Student: The target is an ArsR family transcriptional regulator from Halobacteriales.

Target sequence: MSDAFEVSEQRSVPPAEAFALLGNELRVSILLELGDAKEGSQPRPLSFEELRRRCDVTDSGRFNYHLQELLDVFVTEKEAGYGLLYPGVILYQAIKADSFTDRTTVDPFPVDSSCPDCGGSLEATYRNSMLVVRCPDCGALHFKYHLPPGAIRSNDPDAVLWAANVYARRDLMTVASHVCPTCASEMYHDVVPEDEKSSDLEHAMPGPAVVHHCSYCKNFFSTDLPEVLVYHPEVLPFVAAGEPELLTDLLWTVDACDHAAITVDQRDPLRVTVPFSTDGARLNVTVDRSLTVVETARH

Starting minibinder: MNWFKLLPMALVLLAQAALGKEKKDKKFVKQVLDIFGGKDPDAYKSEENAKKFQKAARELFGDDDFDIEDYV

Predicted structure:
């Protein structure tokens, strides 16, 4: 057991202070100019005079007042000049990503994949920063995930689908290690056997599901049990060695295991065994209700 | 409601409106500061305040169907 660390300083900027700072045109302009300033691809610190000129402010006293208000919240002064602190970088990037102000809707476009349920042709839509893949013939939903508008600016359907796949897989991998993909706090899980699923879960996925939640930021979503388990640290090496395409192919085109082969070994405490098979090998993974791997058996 | 994601949205929209030159932008800045800029450190956790923010955003965008939960 490792020792706990000591917090040498616990400091937070009250949200009201952040709002008061950002309700001002010049202070926002300072953040944007510092974020835009690059030497090649790297941030480039700006001197007081360079920053003032970029913000188009003649009065250095007025400019300095507003710059000083940002120090130690969003802006830092180093030997080479002014730059953004990490909260300033995150805010700058969020403004540039346009996730809340880019309200583009994309008409349905074809997905070059067959519906696993009915064999029909899949199609994708994008609205409200959500990419959805569904079958228009049978109505089945096969993928739904948040996707920032940067992805659709390419106007390349294959690139959009790939980005959505990568974004979802990033978060599956993060969640499988019990880390919240939004805030990095501990992620909690509730494994739901097929006969315990709500009607919403029954429509969303076959077989057992996992409900994931973060008690700190309230991030909440559900996954298919084999789908997330593929990324679990005790499973991932087996899959990577034998069937790496399960880790990378478009999520709606792959199946991590035959759901009929999943067994509920006992219910109190819950034990569910998921079989993974690759060429010449099999890994049986048993999880408890918290998505903890309690046993593995290789054959 | 994912309150953690509401703060980034509100901060970003506030910053963008602060750069704006129109009366609707200035009104939105005032509205957001009234909701979140006061002394209540938990203002962002209030369902009432989330509804006020959504109303302000709908006015800013001119879109009565804007729903903050689509983005958080």
């Amino acid at each position: 057991m490792s020792d706990a660390f000591e917090v040498s300083e616990q400091r937070s900027v009250p949200p009201a202070e952040a709002f008061a700072l950002l309700g001002n045109e010049l202070r926002v302009s300072i953040l944007l100019e510092l974020g835009d300033a690059k030497e090649g691809s790297q941030p480039r610190p700006l001197s007081f005079e360079e920053l003032r000129r970029r913000c188009d402010v003649t009065d250095s006293g007025r400019f300095n007042y507003h710059l000083q208000e940002l120090l130690d919240v969003f802006v830092t002064e180093k030997e080479a000049g002014y730059g953004l602190l990490y909260p300033g970088v995150i805010l700058y990037q969020a403004i540039k990503a346009d996730s809340f102000t880019d309200r583009t809707t994309v008409d349905p476009f074809p997905v070059d994949s067959s519906c696993p349920d009915c064999g029909g042709s899949l199609e994708a839509t994008y609205r409200n920063s959500m990419l959805v893949v569904r079958c228009p013939d049978c109505g089945a939903l096969h993928f739904k995930y948040h996707l920032p508008p940067g992805a659709i600016r390419s106007n390349d359907p294959d690139a959009v689908l790939w980005a959505a796949n990568v974004y979802a897989r990033r978060d599956l991998m993060t969640v499988a290690s019990h880390v919240c993909p939004t805030c990095a706090s501990e992620m909690y899980h509730d494994v739901v056997p097929e006969d315990e699923k709500s009607s919403d879960l029954e429509h969303a996925m076959p077989g057992p599901a996992v409900v994931h939640h973060c008690s700190y930021c309230k991030n909440f979503f559900s996954t298919d049990l084999p789908e997330v388990l593929v990324y679990h640290p005790e499973v991932l090496p087996f899959v990577a060695a034998g069937e790496p395409e399960l880790l990378t192919d478009l999520l709606w085109t792959v199946d991590a295991c035959d759901h009929a082969a999943i067994t509920v070994d006992q219910r109190d405490p819950l034990r569910v065994t998921v079989p993974f098979s690759t060429d010449g090998a099999r890994l049986n993974v048993t999880v408890d209700r918290s998505l903890t791997v309690v046993e593995t058996a290789r054959h | 409601m994912n309150w953690f994601k509401l703060l980034p949205m509100a901060l970003v929209l506030l910053a963008q409106a602060a750069l704006g030159k129109e009366k609707k932008d200035k009104k939105f800045v005032k509205q957001v500061l009234d909701i979140f800029g006061g002394k209540d450190p938990d203002a962002y956790k209030s369902e009432e305040n989330a509804k006020k923010f959504q109303k302000a955003a709908r006015e800013l965008f001119g879109d009565d169907d804007f729903d903050i939960e689509d983005y958080v």

All structures and binding effects here are predicted, not measured. What does the binder mutation Y44W do?

Tutor: Predicted affinity rises, and this variant becomes the working design. Tyr44, in a binder loop, rests against the target's Pro15, and tryptophan keeps the same partner. Aromatic faces sit well on proline rings, so the larger indole may simply cover this one better.

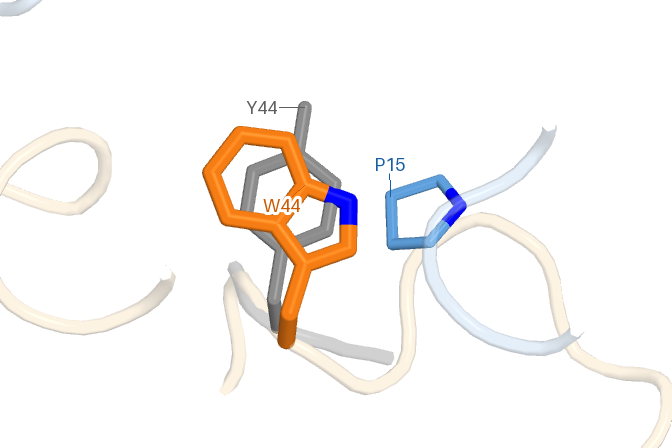
Y44W beside target Pro15, with the old side chain in gray, the new one in orange and the target in blue. These views use one predicted model apiece and draw its polar contacts as dashes; the text goes by what most predictions agree on, which may be fewer bonds.

Student: With Trp44 in place, what about D63L?

Tutor: The predicted effect is strongly negative. The binder's loop residue Asp63 forms a salt bridge with target Arg103. Leucine still touches that arginine but cannot pair with its charge, and binder Phe66 loses its own contact with Arg103. The charge pair probably helps hold this loop in place, and Asp63 stays.

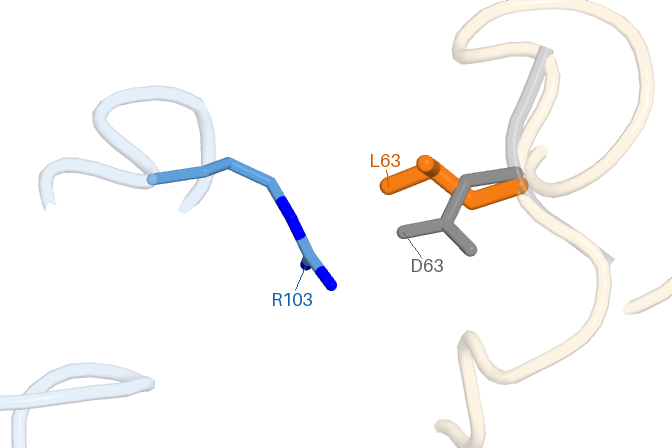
D63L and the target's Arg103.

Student: How does A15E/L19M/L33Q/F66L fare?

Tutor: It is computed to be highly unfavorable, and the binder cannot be placed reliably. In the working design, Ala15 in helix 1 fits against target Val28 and Ile95, and binder Leu19 also meets Val28. Leu33 in helix 2 covers target Phe19 and Gly23, while binder Phe66 lies on Arg103. A charge at 15 or an amide at 33 would suit those nonpolar surfaces poorly, but no single mutation can be blamed.

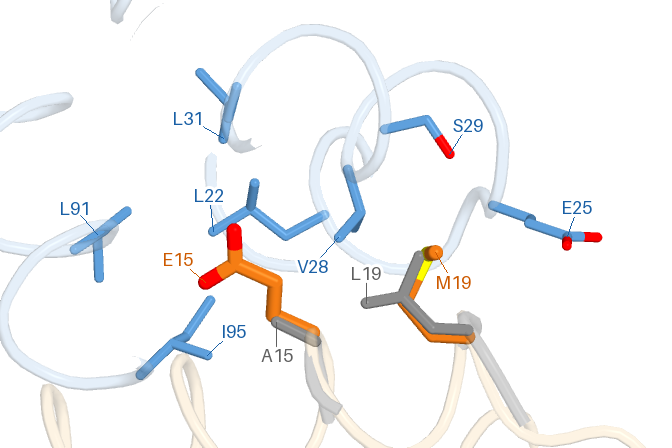
A15E and L19M near target Leu22, Glu25, Val28 and Ile95.

Student: And N2Y?

Tutor: The modelled interaction gets weaker, so Asn2 is kept. From the binder's N-terminal loop, it touches target Lys218 and hydrogen-bonds to Asn219. Tyrosine lies against target Lys218 and Phe220 without that bond. Binder Lys5 picks up a contact with Asn219, but binder Gln16 loses its hydrogen bond to target Asp98. The new packing apparently does not repay the lost polar contacts.

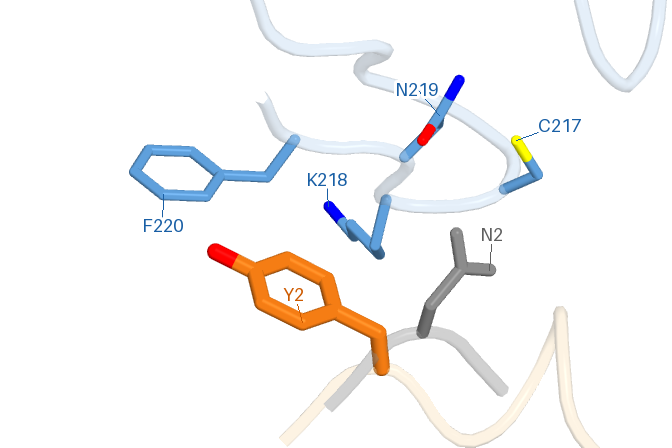
N2Y with target Cys217, Lys218, Asn219 and Phe220.

Student: What happens with V12Y/L33A/G37F/F61Q?

Tutor: Predicted affinity falls sharply, with no trustworthy bound structure to inspect. Val12 in helix 1 normally nestles among target Ala94, Ile95 and Phe100, where tyrosine may be too large. Alanine shortens the binder's Leu33, phenylalanine adds bulk at a loop glycine that only grazes target Ala16 and Phe19, and glutamine replaces a ring lying on target Arg103. Any of these could contribute, and none is kept.

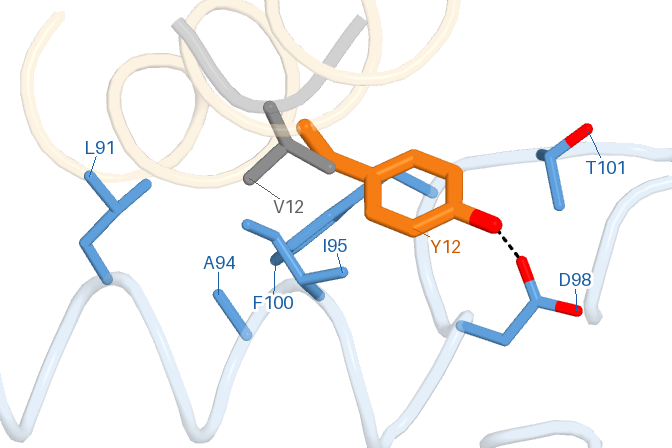
V12Y among target residues including Ala94, Ile95 and Phe100.

Student: What about F61E alone?

Tutor: The predicted effect is negative. Phe61 in binder helix 3 leans on target Arg103, whereas glutamate hardly reaches it and forms no salt bridge. In helix 1, Leu13 also shifts from target Phe100 to Thr101, and Gln16 loses a hydrogen bond to the backbone of target Ile95. An opposite charge nearby seems a poor substitute for a well-placed ring, so Phe61 remains.

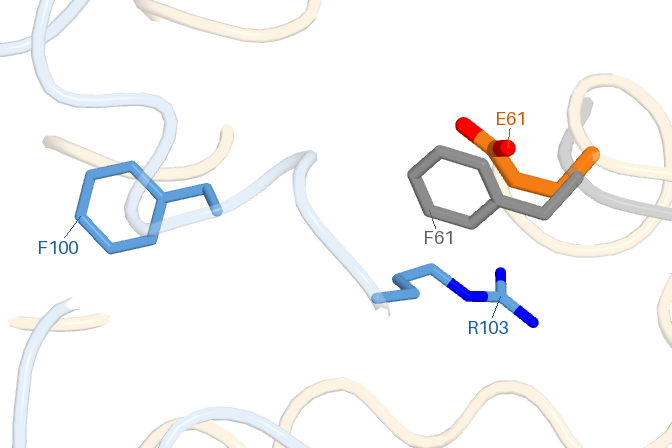
F61E with target Phe100 and Arg103.

Student: How does Q16Y/L33S/F36L/W44F compare with the working design?

Tutor: The modelled interaction gets much weaker, and the binder's position becomes uncertain. The variant replaces Gln16, which hydrogen-bonds to target Asp98 and the Ile95 backbone. It also shrinks Leu33 and Phe36, both on target Phe19, and Trp44 on target Pro15. Three badly affected variants now share the loss of Leu33, which suggests it matters, although each has other mutations too.

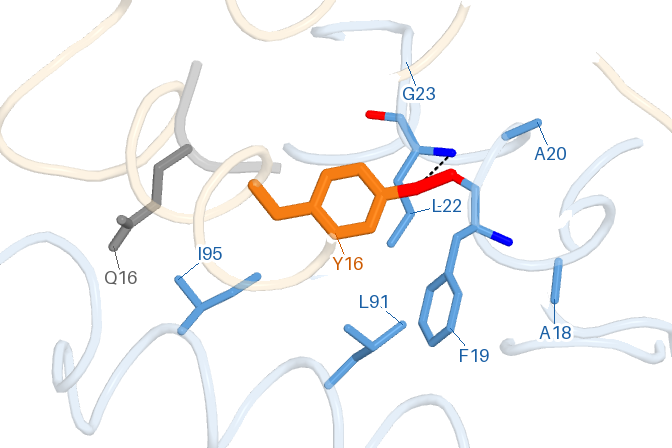
Q16Y, shown with target residues including Phe19, Leu22, Leu91 and Ile95.

Student: What does F4Q/Q16K/A18S/G37A do?

Tutor: It is computed to be favorable, and all four mutations join Trp44 in the working design. In helix 1, Lys16 trades glutamine's hydrogen bonds for a salt bridge with target Asp98 and a hydrogen bond to Thr101, while lying along Ile95. Binder Ala18 touched target Gly23, and serine instead hydrogen-bonds to the backbone of target Leu22. The new methyl of Ala37 reaches target Ala20. Binder Gln4 keeps phenylalanine's contact with target Cys217 but gives up Tyr216. The new polar pairings are a plausible source of the gain, though their share cannot be separated.

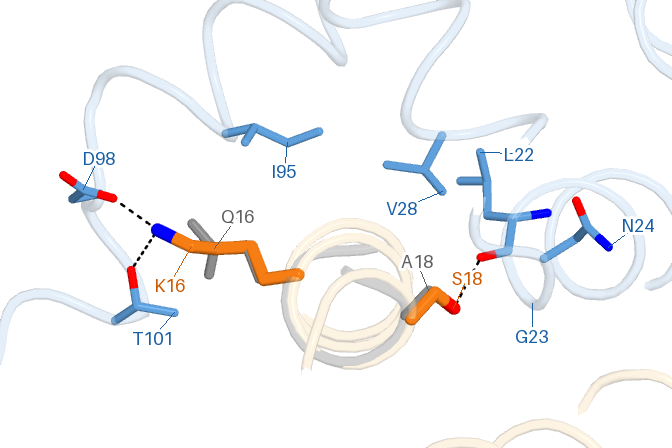
Q16K and A18S with target Leu22, Gly23, Ile95, Asp98 and Thr101.

Student: And L7V on that background?

Tutor: Predicted affinity is essentially unchanged, so Leu7 stays. This helix 1 residue spans target Pro15 and Phe19, and the shorter valine reaches only Phe19. Binder Ala37 gains contact with Phe19 as binder Leu33 loses it, so the patch seems able to absorb a small rearrangement.

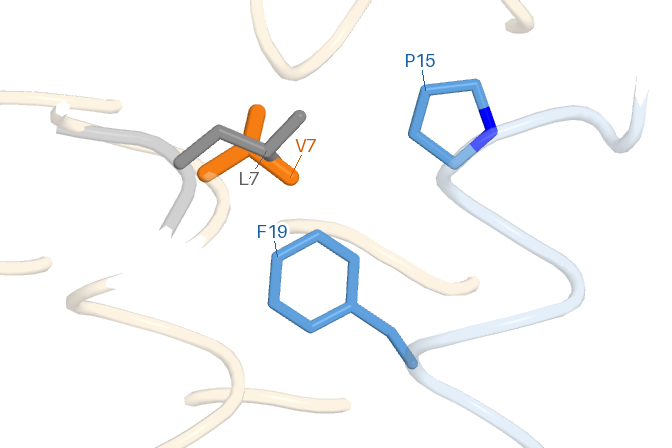
L7V beside target Pro15 and Phe19.

Student: What comes of P8Q?

Tutor: The predicted effect is positive, and Gln8 enters the working design. Pro8 in helix 1 only brushes target Phe100, while glutamine settles against target Ala94. Binder Asn2 gains a hydrogen bond to target Thr182, and binder Trp3 gains a backbone-to-backbone hydrogen bond with target Cys217 and packing against Lys218. Binder Leu7 and Ala37 slip off target Pro15 and Ala20, respectively. Proline constrains the backbone, so removing it may let the N-terminus fit better.

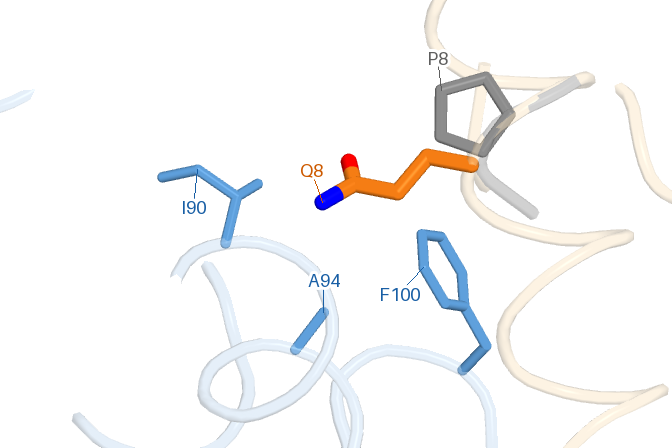
P8Q with target Ile90, Ala94 and Phe100.

Student: How about K16I/A37G/W44F/V72I?

Tutor: Predicted affinity falls, and the variant is set aside. Ile16 still touches target Ile95 but loses lysine's salt bridge to Asp98 and hydrogen bond to Thr101. Phe44 stays on target Pro15, and binder positions 37 and 72 remain marginal. Target Gly23 gains binder Ser18 as a contact and loses Leu33. The missing lysine is the likeliest cause, but the smaller ring at 44 could count too.

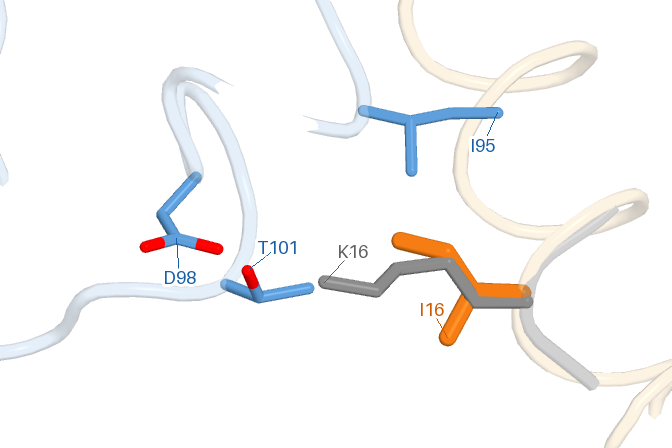
K16I with target Ile95, Asp98 and Thr101.

Student: What is the result of K16L/S18Q/D63E/Y71F?

Tutor: That combination is computed to be unfavorable and is not kept. Leu16 retains only target Ile95. Gln18 reaches further than serine, hydrogen-bonding to the backbones of target Leu22 and Gly23 and touching Asn24, Glu25 and Val28. Glu63 preserves the salt bridge to target Arg103, though not the packing, and Phe71 in the binder's tail keeps target Phe100, Asn128 and Ser129. Binder Leu7 and Ala37 regain their earlier contacts, while Leu14 loses target Gly23. Extra contacts thus need not help, and the loss of Lys16 is again a suspect.

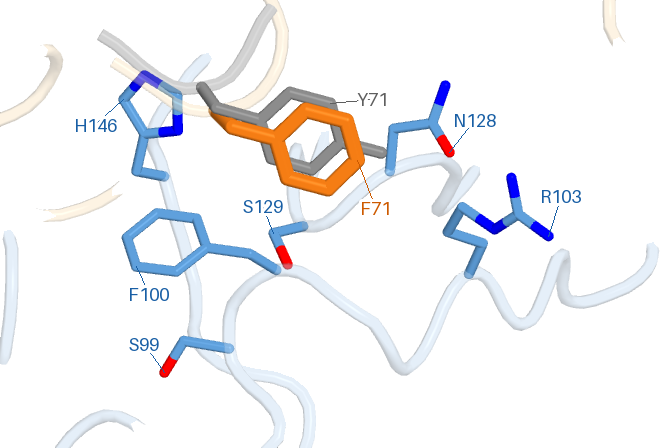
Y71F near target residues including Phe100, Asn128 and Ser129.

Student: And W3D/M9G/S18I/L19H?

Tutor: Predicted affinity falls a long way, leaving no dependable binding mode. All four sites are in helix 1. In the working design, Trp3 meets target Cys217 and Lys218, Met9 lies on target Phe100, Ser18 bonds to the target's Leu22 backbone, and Leu19 covers target Val28. The mutations remove nonpolar side chains and a hydroxyl, and glycine may loosen the helix, but their effects cannot be told apart.

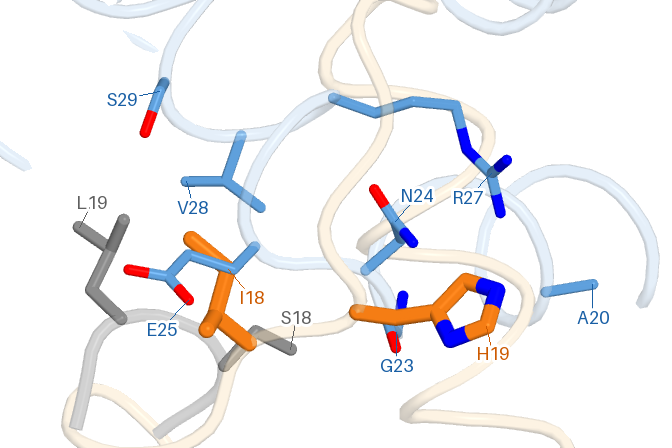
L19H and S18I, with the variant laid onto the earlier design's pose, near target Gly23, Asn24, Glu25 and Val28.

Student: What does D70P do?

Tutor: The modelled interaction gets weaker, so Asp70 stays. In the binder's tail, it hydrogen-bonds to target Asn128 and makes a backbone hydrogen bond to target His146. Proline has neither a polar side chain nor a backbone NH, and it touches target Phe220 instead. Binder Tyr71 loses target Phe100 and Asn128, and binder Phe61 loses Arg103, suggesting that the tail shifts.

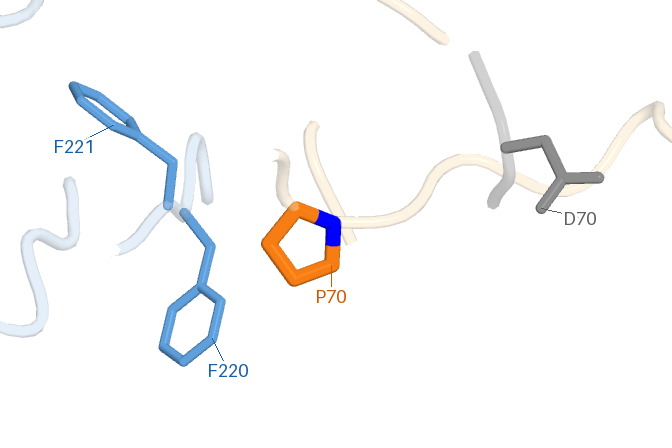
D70P, with the old binder laid onto the new pose, beside target Phe220 and Phe221.

Student: Which design comes out best overall?

Tutor: The one carrying F4Q/P8Q/Q16K/A18S/G37A/Y44W. Its predicted binding is far better than the starting design's, and its interface is modelled with confidence.

Final sequence: MNWQKLLQMALVLLAKASLGKEKKDKKFVKQVLDIFAGKDPDAWKSEENAKKFQKAARELFGDDDFDIEDYV

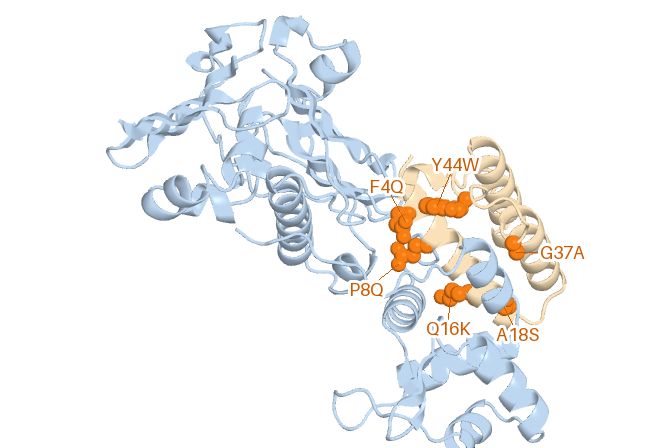
The whole final complex, with the target in pale blue, the binder in pale orange and the side chains that differ from the start as orange spheres.

Student: So what does this target want from a binder?

Tutor: The predictions favor a nonpolar core with polar partners around it. Binder Leu7, Ala10, Leu11, Leu14, Val32, Leu33 and Phe36 surround target Phe19. Binder Met9, Val12, Leu13, Ala15 and Leu19 cover the surface formed by target Val28, Ala94, Ile95 and Phe100.

Around that core, they favor a large aromatic at binder position 44 for target Pro15, an acid at 63 and a ring at 61 for target Arg103, and glutamine over proline at 8. They also favor hydrogen bonds from binder Asn2 and Asp70. Lysine at 16, facing target Asp98, looks valuable, though it is only ever changed alongside other residues.

The predictions argue against trading salt bridges or hydrogen bonds for nonpolar contact alone, and against proline at 70. Less certainly, they disfavor polar, much smaller or much larger side chains in the core, especially in place of Leu33, although a modest trim to valine at 7 is tolerated.